# Exploring a minibinder's interface with a Fido domain-containing protein

The target is a Fido domain-containing protein.

Target sequence: MYYLSLNDAIRIHDEMVSSYGGTLGIRDEKLLESAVFRCQASFGGEDLYRDIFEKAAAIFHGIIFDHPFIDGNKRAAVACAIEFLERNAQVFIASNDEVVAFPLWVERNRPEIEEIARWFKRRCRRLTKRRKSEEDSKSD

Starting minibinder: MTEFERFIEALLADAERYAEEADDPLVRRYAKKAIDVIRGFDESEWERYKRLREADSAEEVIERILFQQLAFHALAEADR

Predicted complex (target, then binder):
Amino acid sequence: MYYLSLNDAIRIHDEMVSSYGGTLGIRDEKLLESAVFRCQASFGGEDLYRDIFEKAAAIFHGIIFDHPFIDGNKRAAVACAIEFLERNAQVFIASNDEVVAFPLWVERNRPEIEEIARWFKRRCRRLTKRRKSEEDSKSD
Amino acid sequence: MTEFERFIEALLADAERYAEEADDPLVRRYAKKAIDVIRGFDESEWERYKRLREADSAEEVIERILFQQLAFHALAEADR
């Protein structure tokens, strides 16, 4: 399991603002820490968010609703969730219309984490090894 | 030539093709930006893309980079 650091989230956000416009800055660092690390929360030695899509949804939800950055929170939420999923053997595929509509819809409608997780899960393809289909080598 | 250098050359070739030949002006614009980003890659970016490459061709990797850039451009426009 590969988690985002706080610095990872800041770097991702800063790229979203620098590349696509808006104001840099962290509005509330403690809310940012909470949003980034919530997916690692456990109780009784068991993760509260057990599957990678629920973990991605927790990151996304925290950034959207706690608004830890001055600007670019929707972009940062999407980008951080995708980065987390791609570190964990997923490829995220969605149309531009879907990427635009979903964070706006989430902010307006306040869906449950499970619904956000399903949205990401449906748009991810699990990475598979291609080496066996190219030329057979011994087990790698 | 190392595996990293060969990968970077393939990505640059694909990105340059999109920058010159794509029909959509936004694809051309972000392909030019992707060229600059790819030239700045170090081995840490290579490790990330190595995992993705096990499932995808180099062309598919560049398409994914461009697709994400286009999506974030559209989200920024809609959020204004």

Every structure here is modelled, and every binding outcome is a prediction from those models rather than a measurement.

## The loop at position 56

Round 1 tries Asp56→Phe in a binder loop, where the aspartate only grazes the target's Arg125. The edit is predicted to strengthen binding, and this becomes the running best. Phe56 rests against the target's Val91 and Ile93, whose nonpolar side chains probably suit an aromatic ring better than a charge.

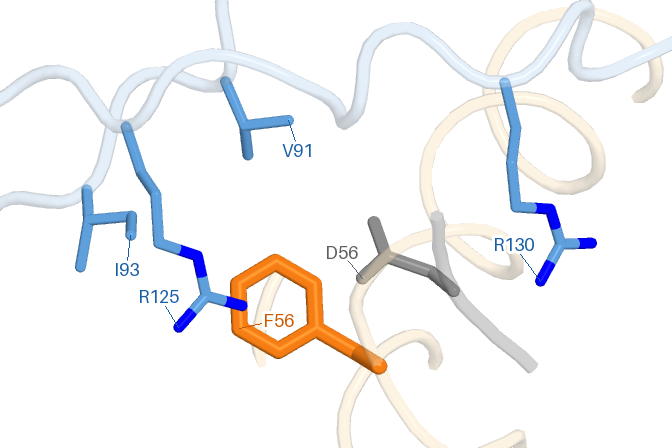
Asp56→Phe near the target's Val91, Ile93 and Arg125, with the old side chain gray, the new one orange and target residues blue. Throughout, dashed lines are the polar contacts of just the one model drawn; the text goes by what most predictions agree on, which may be fewer bonds.

## Helix 4 and its neighbors

Round 2 combines Val37→Ala and Ala76→Ile. Val37, in helix 2, touches the target's Ser19, while Ala76, in helix 4, nestles against its Tyr20 and Arg75. Predicted affinity is far lower, with no reliable placement of the binder, so both edits are dropped. Isoleucine may crowd a snug site, though either edit could be responsible.

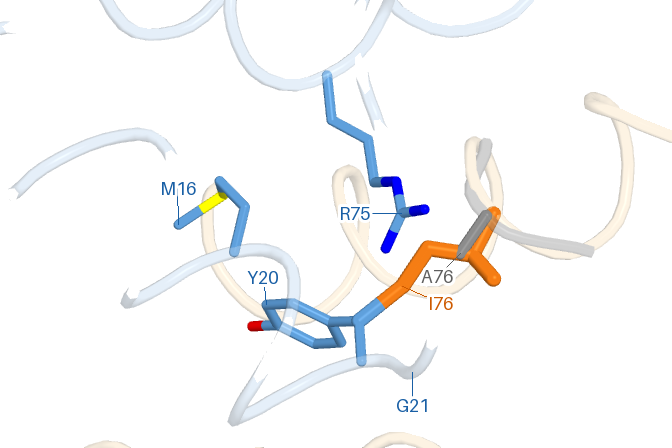
Ala76→Ile beside the target's Met16, Tyr20 and Arg75.

Round 3 makes Phe72→Leu and Leu75→Glu. Phe72 lies among the target's Met16, Tyr20, Arg75, Val78 and Ala79, and Leu75 meets its Arg75, Val100 and Pro103. The pair is predicted to bind much more weakly and is discarded. The binder's position becomes uncertain, but burying glutamate against valine and proline is plausibly costly.

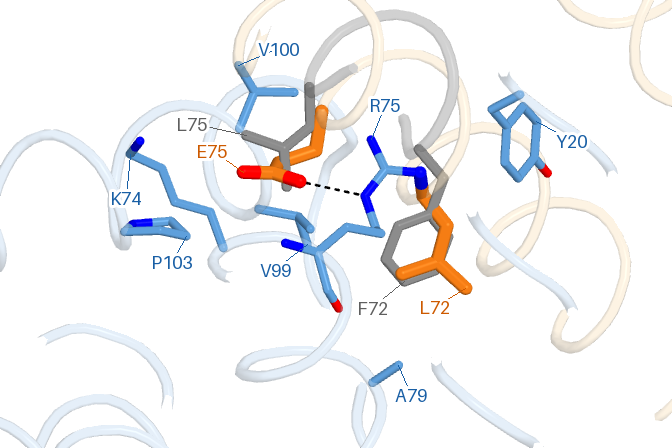
Leu75→Glu and Phe72→Leu near the target's Tyr20, Arg75, Val100 and Pro103.

Round 4 pairs Phe72→Leu with Arg64→His, replacing an arginine that leans on the target's Ile93. Predicted affinity is essentially unchanged, and the running best stays. His64 touches the target's Val91, while Leu72 keeps only Met16 and Tyr20 as target partners. Leucine seems tolerable here, which casts suspicion on Glu75 in the previous round.

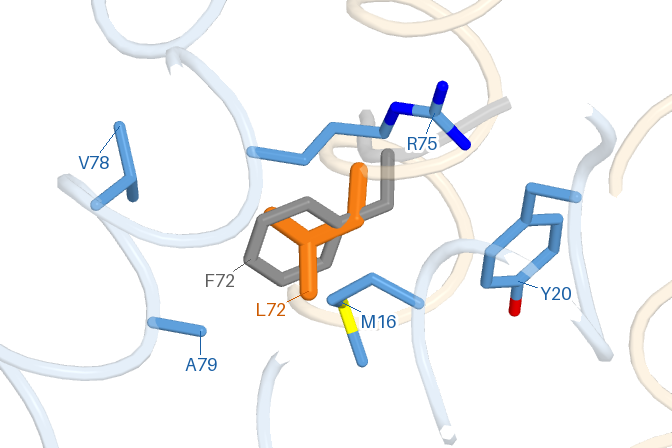
Phe72→Leu among the target's Met16, Tyr20, Val78 and Ala79.

Round 5 brings Arg51→His in helix 3 and Ala74→Ile in helix 4. Arg51 skims the target's Glu86 and Leu127, and Ala74 just reaches its Val100. These edits are predicted to diminish binding sharply, and neither is kept. The model finds no convincing arrangement, and the faint original contacts do not explain why.

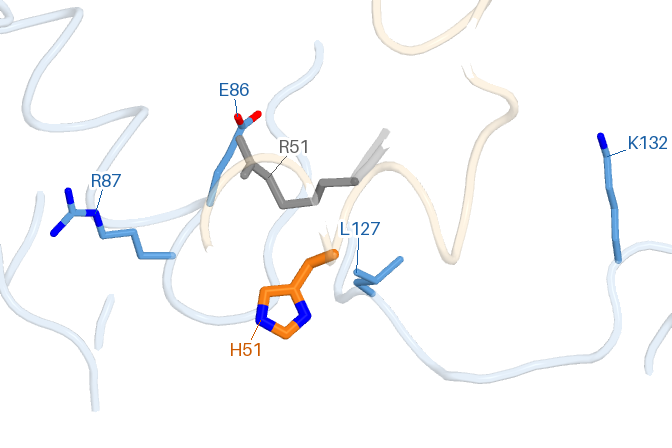
Arg51→His near the target's Glu86, Arg87 and Leu127.

Round 6 tests Leu75→Lys and Arg80→Tyr. Leu75 sits against the target's Arg75, Val100 and Pro103, while the binder's terminal Arg80 brushes the target's Tyr20. The variant is predicted to bind far worse, without a trustworthy bound structure, and is set aside. Both charges have now fared badly at binder position 75, suggesting a nonpolar site, although each came with another edit.

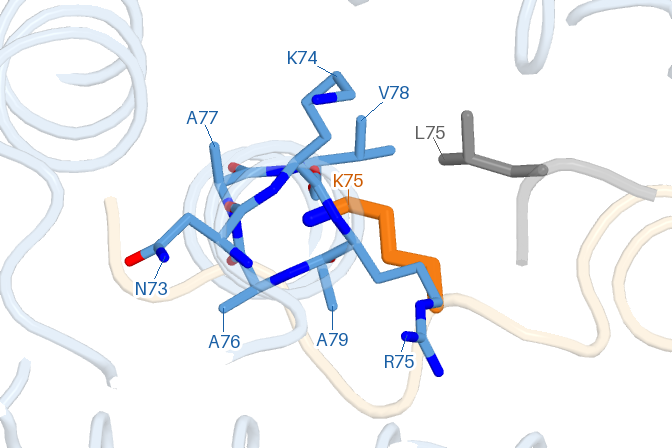
Leu75→Lys, laid onto the earlier design's pose, near the target's Lys74, Arg75 and Val78.

## Facing the target's strands

Round 7 makes Ala55→Gly and Phe67→Arg. Ala55 lightly touches the target's Val91 and Leu127, and Phe67 grazes its Asn96. Together they are predicted to boost binding, and both carry forward. Neither new residue makes much contact, so the cause is unclear. Elsewhere, the binder's Arg48 forms a salt bridge with the target's Glu83, and Tyr30 settles against the target's Tyr20.

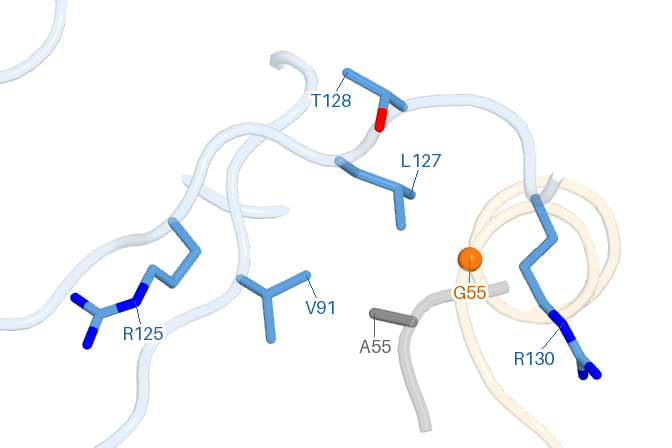
Ala55→Gly near the target's Val91, Leu127 and Thr128.

Round 8 tries Val37→Asp and Gln68→Arg. Val37 now has no steady partner, and Gln68 only skirts the target's Ile82, Glu86 and Phe92. Predicted affinity is higher, making this the running best. Arg68 forms a salt bridge with the target's Glu86 and hydrogen-bonds to the backbone of its Phe92. That seems the likelier source of the gain, since Asp37 lands near a like charge, the target's Glu15.

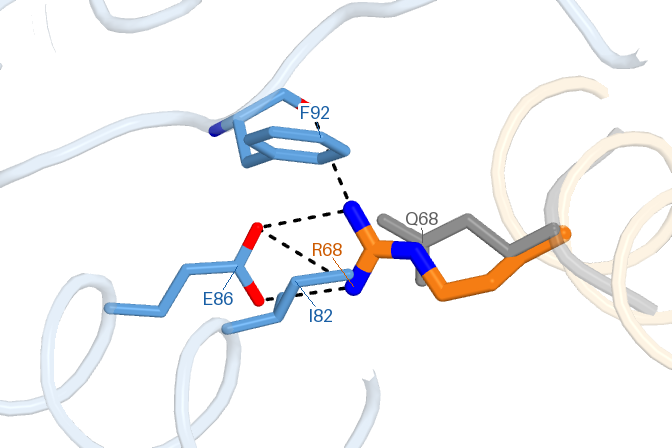
Gln68→Arg beside the target's Ile82, Glu86 and Phe92.

Round 9 combines Glu3→Tyr and Gly55→Glu. Glu3, in helix 1, has no lasting target contact, and Gly55 hardly reaches the target's Leu127. The design is predicted to bind more tightly, and both edits stay. Glu55 pairs with the target's Arg125 and lies against its Leu127. Tyr3 meets the target's Glu135, while the binder's Met1 and Arg6 engage Asp140 at the target's tail. Either new patch could account for the gain.

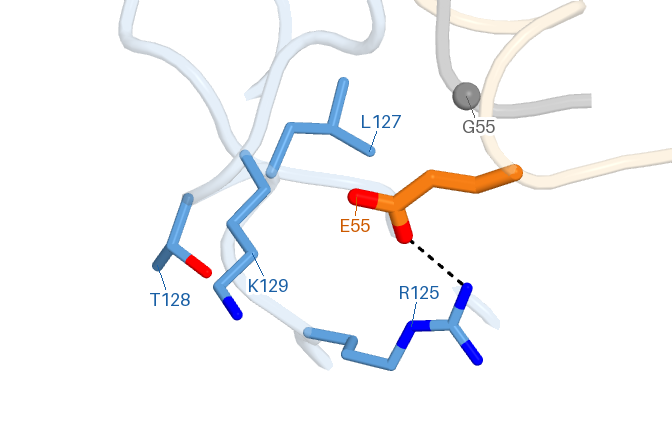
Gly55→Glu near the target's Arg125 and Leu127.

## The end of helix 4

Round 10 makes a single edit, Ala78→Leu, where alanine lightly contacts the target's Val100 and Leu104. It is predicted to weaken binding greatly and is dropped. Leucine does pack against both residues, but Met1 and Tyr3 lose their hold on the target's tail. The extra bulk may disturb how the binder sits, even though the local chemistry matches.

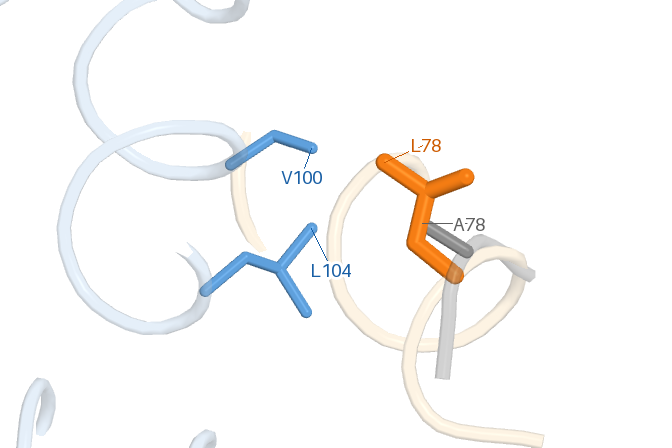
Ala78→Leu beside the target's Val100 and Leu104.

## Helix 3 and the surrounding contacts

Round 11 tries Asp37→Val and Glu55→Gly. Asp37 sits near the target's Glu15, and Glu55 engages its Arg125 and Leu127. Predicted affinity is much lower, so the running best holds. The binder shifts, neither new residue finds a steady partner, and contacts with the target's Asp140 disappear. Any relief from charge repulsion at position 37 apparently cannot make up for these losses.

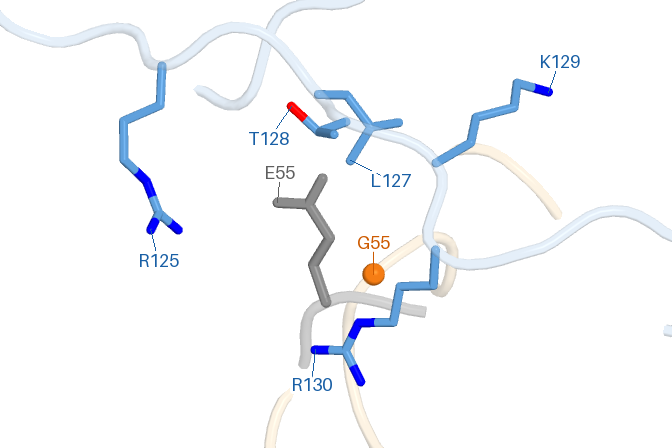
Glu55→Gly near the target's Arg125, Leu127 and Arg130.

Round 12 couples Glu55→Gly, at the same Arg125 and Leu127 site, with Leu70→Ile, where leucine grazes the target's Asn96. This combination is predicted to bind worse and is not kept. Ile70 makes the same faint contact, while Gly55 cannot form the salt bridge, making it the likelier cause.

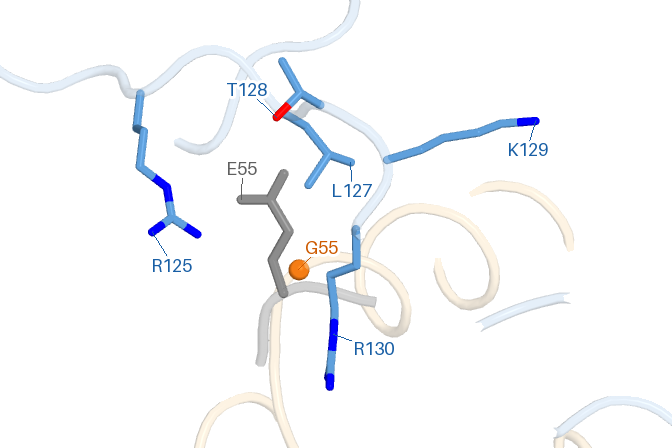
Glu55→Gly beside the target's Arg125, Leu127 and Thr128.

Round 13 tests Tyr3→Glu alone, replacing the ring that rests on the target's Glu135. Predicted binding is about the same, and the running best keeps Tyr3. Glu3 finds no stable partner, and Met1 and Arg6 release the target's Asp140. These tail contacts therefore look dispensable, pointing to Glu55 as the useful edit in round 9.

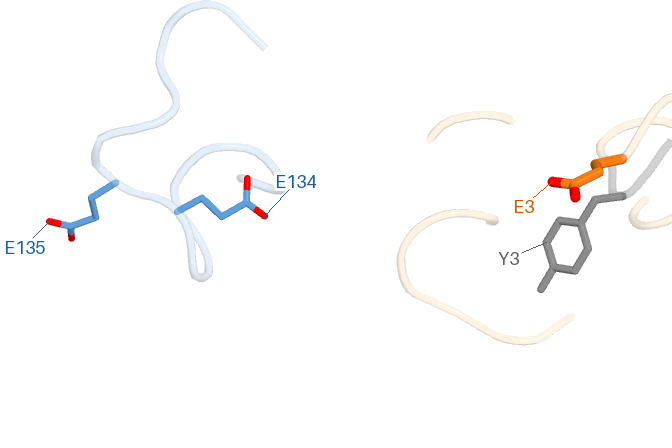
Tyr3→Glu near the target's Glu134 and Glu135.

Round 14 joins Glu55→Gly with His73→Phe. Glu55 holds the target's Arg125 and Leu127, and His73 leans on its Tyr20. The pair is predicted to diminish binding and is left behind. Phe73 preserves the tyrosine contact, whereas Gly55 retains only a slight touch on the target's Leu127, again implicating the missing glutamate.

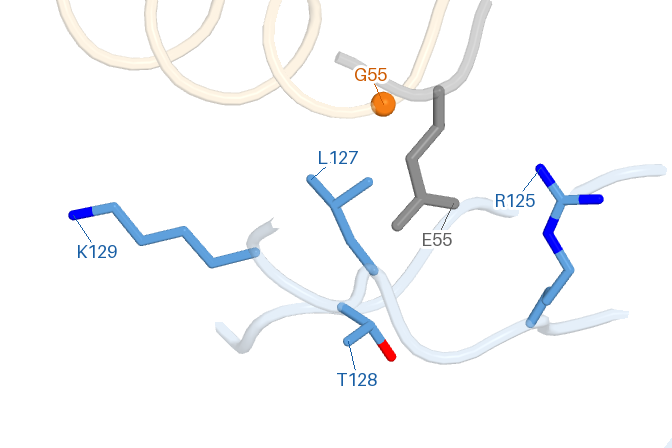
Glu55→Gly facing the target's Arg125, Leu127 and Lys129.

Round 15 makes Glu55→Gly by itself, removing the side chain that meets the target's Arg125 and Leu127. Predicted affinity is lower, so Glu55 stays. The salt bridge vanishes, along with the binder's Arg29 hydrogen bond to the target's Ser19 and the Asp140 contacts. This isolates the value of glutamate over glycine, probably through charge pairing and packing, and perhaps through a steadier helix.

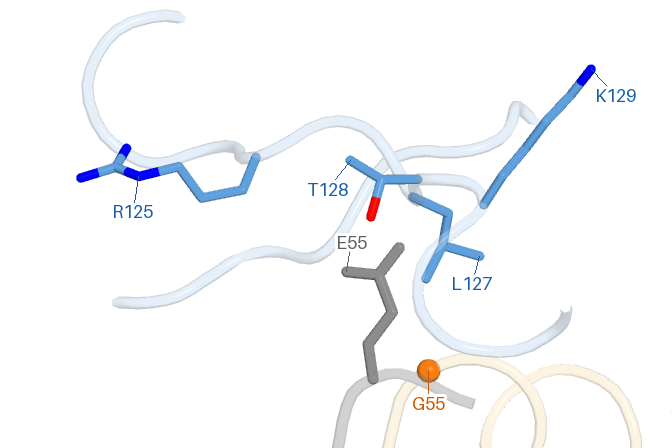
Glu55→Gly with the target's Arg125, Leu127, Thr128 and Lys129.

Round 16 makes Arg48→Thr and His73→Asn. Arg48 forms a salt bridge with the target's Glu83, close to its like-charged Arg87, and His73 contacts the target's Tyr20. The variant is predicted to bind more weakly and is discarded. Asn73 still meets the tyrosine, but Thr48 has no steady partner. The lost salt bridge is a plausible cause, though the two edits are not separated.

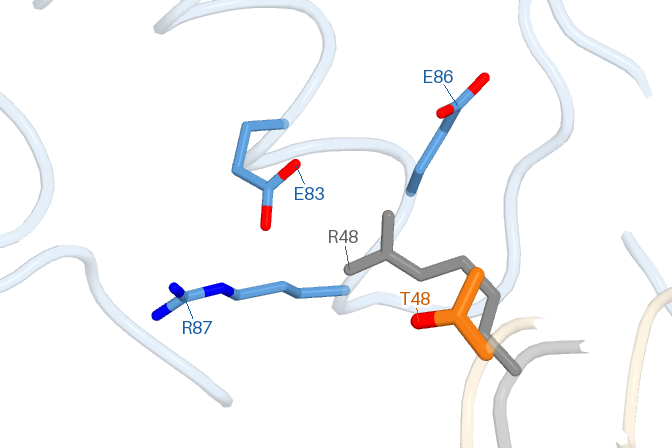
Arg48→Thr near the target's Glu83, Glu86 and Arg87.

## What this target wants from a binder

The best design overall comes from round 9 and carries Glu3→Tyr, Val37→Asp, Ala55→Glu, Asp56→Phe, Phe67→Arg and Gln68→Arg. It is predicted to bind far more tightly than the starting design, through a confidently modelled interface.

Final minibinder: MTYFERFIEALLADAERYAEEADDPLVRRYAKKAIDDIRGFDESEWERYKRLREEFSAEEVIERILRRQLAFHALAEADR

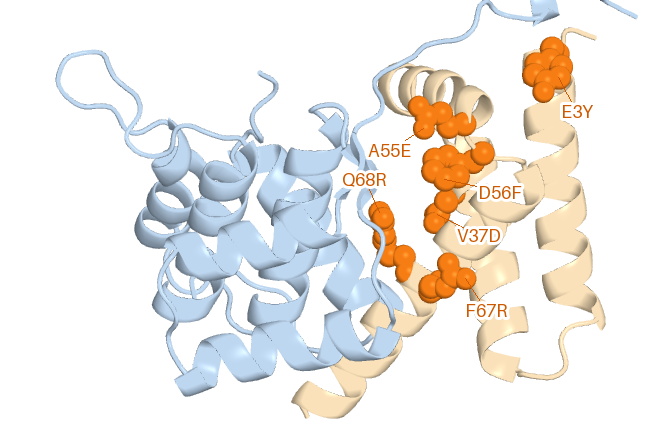
The whole final complex, with the target pale blue, the binder pale orange and side chains that differ from the start as orange spheres.

The predictions favor a nonpolar face on helix 4. The binder's Phe72 covers the target's Met16, Tyr20, Val78 and Ala79, though leucine seems acceptable, and Leu75 fits against the target's Val100 and Pro103. A large nonpolar residue also suits binder position 56, beside the target's Val91.

Around this packing, the models favor complementary charges: Glu55 for the target's Arg125, Arg68 for its Glu86, and Arg48 for its Glu83. The evidence is firmest for Glu55, since the arginines change only alongside other edits. The contacts from helix 1 to the target's tail appear optional.

The predictions argue against glycine in place of Glu55 and leucine in place of Ala78. More tentatively, they discourage a charge at binder position 75 and added bulk at 74 or 76, where alanine appears the safer choice.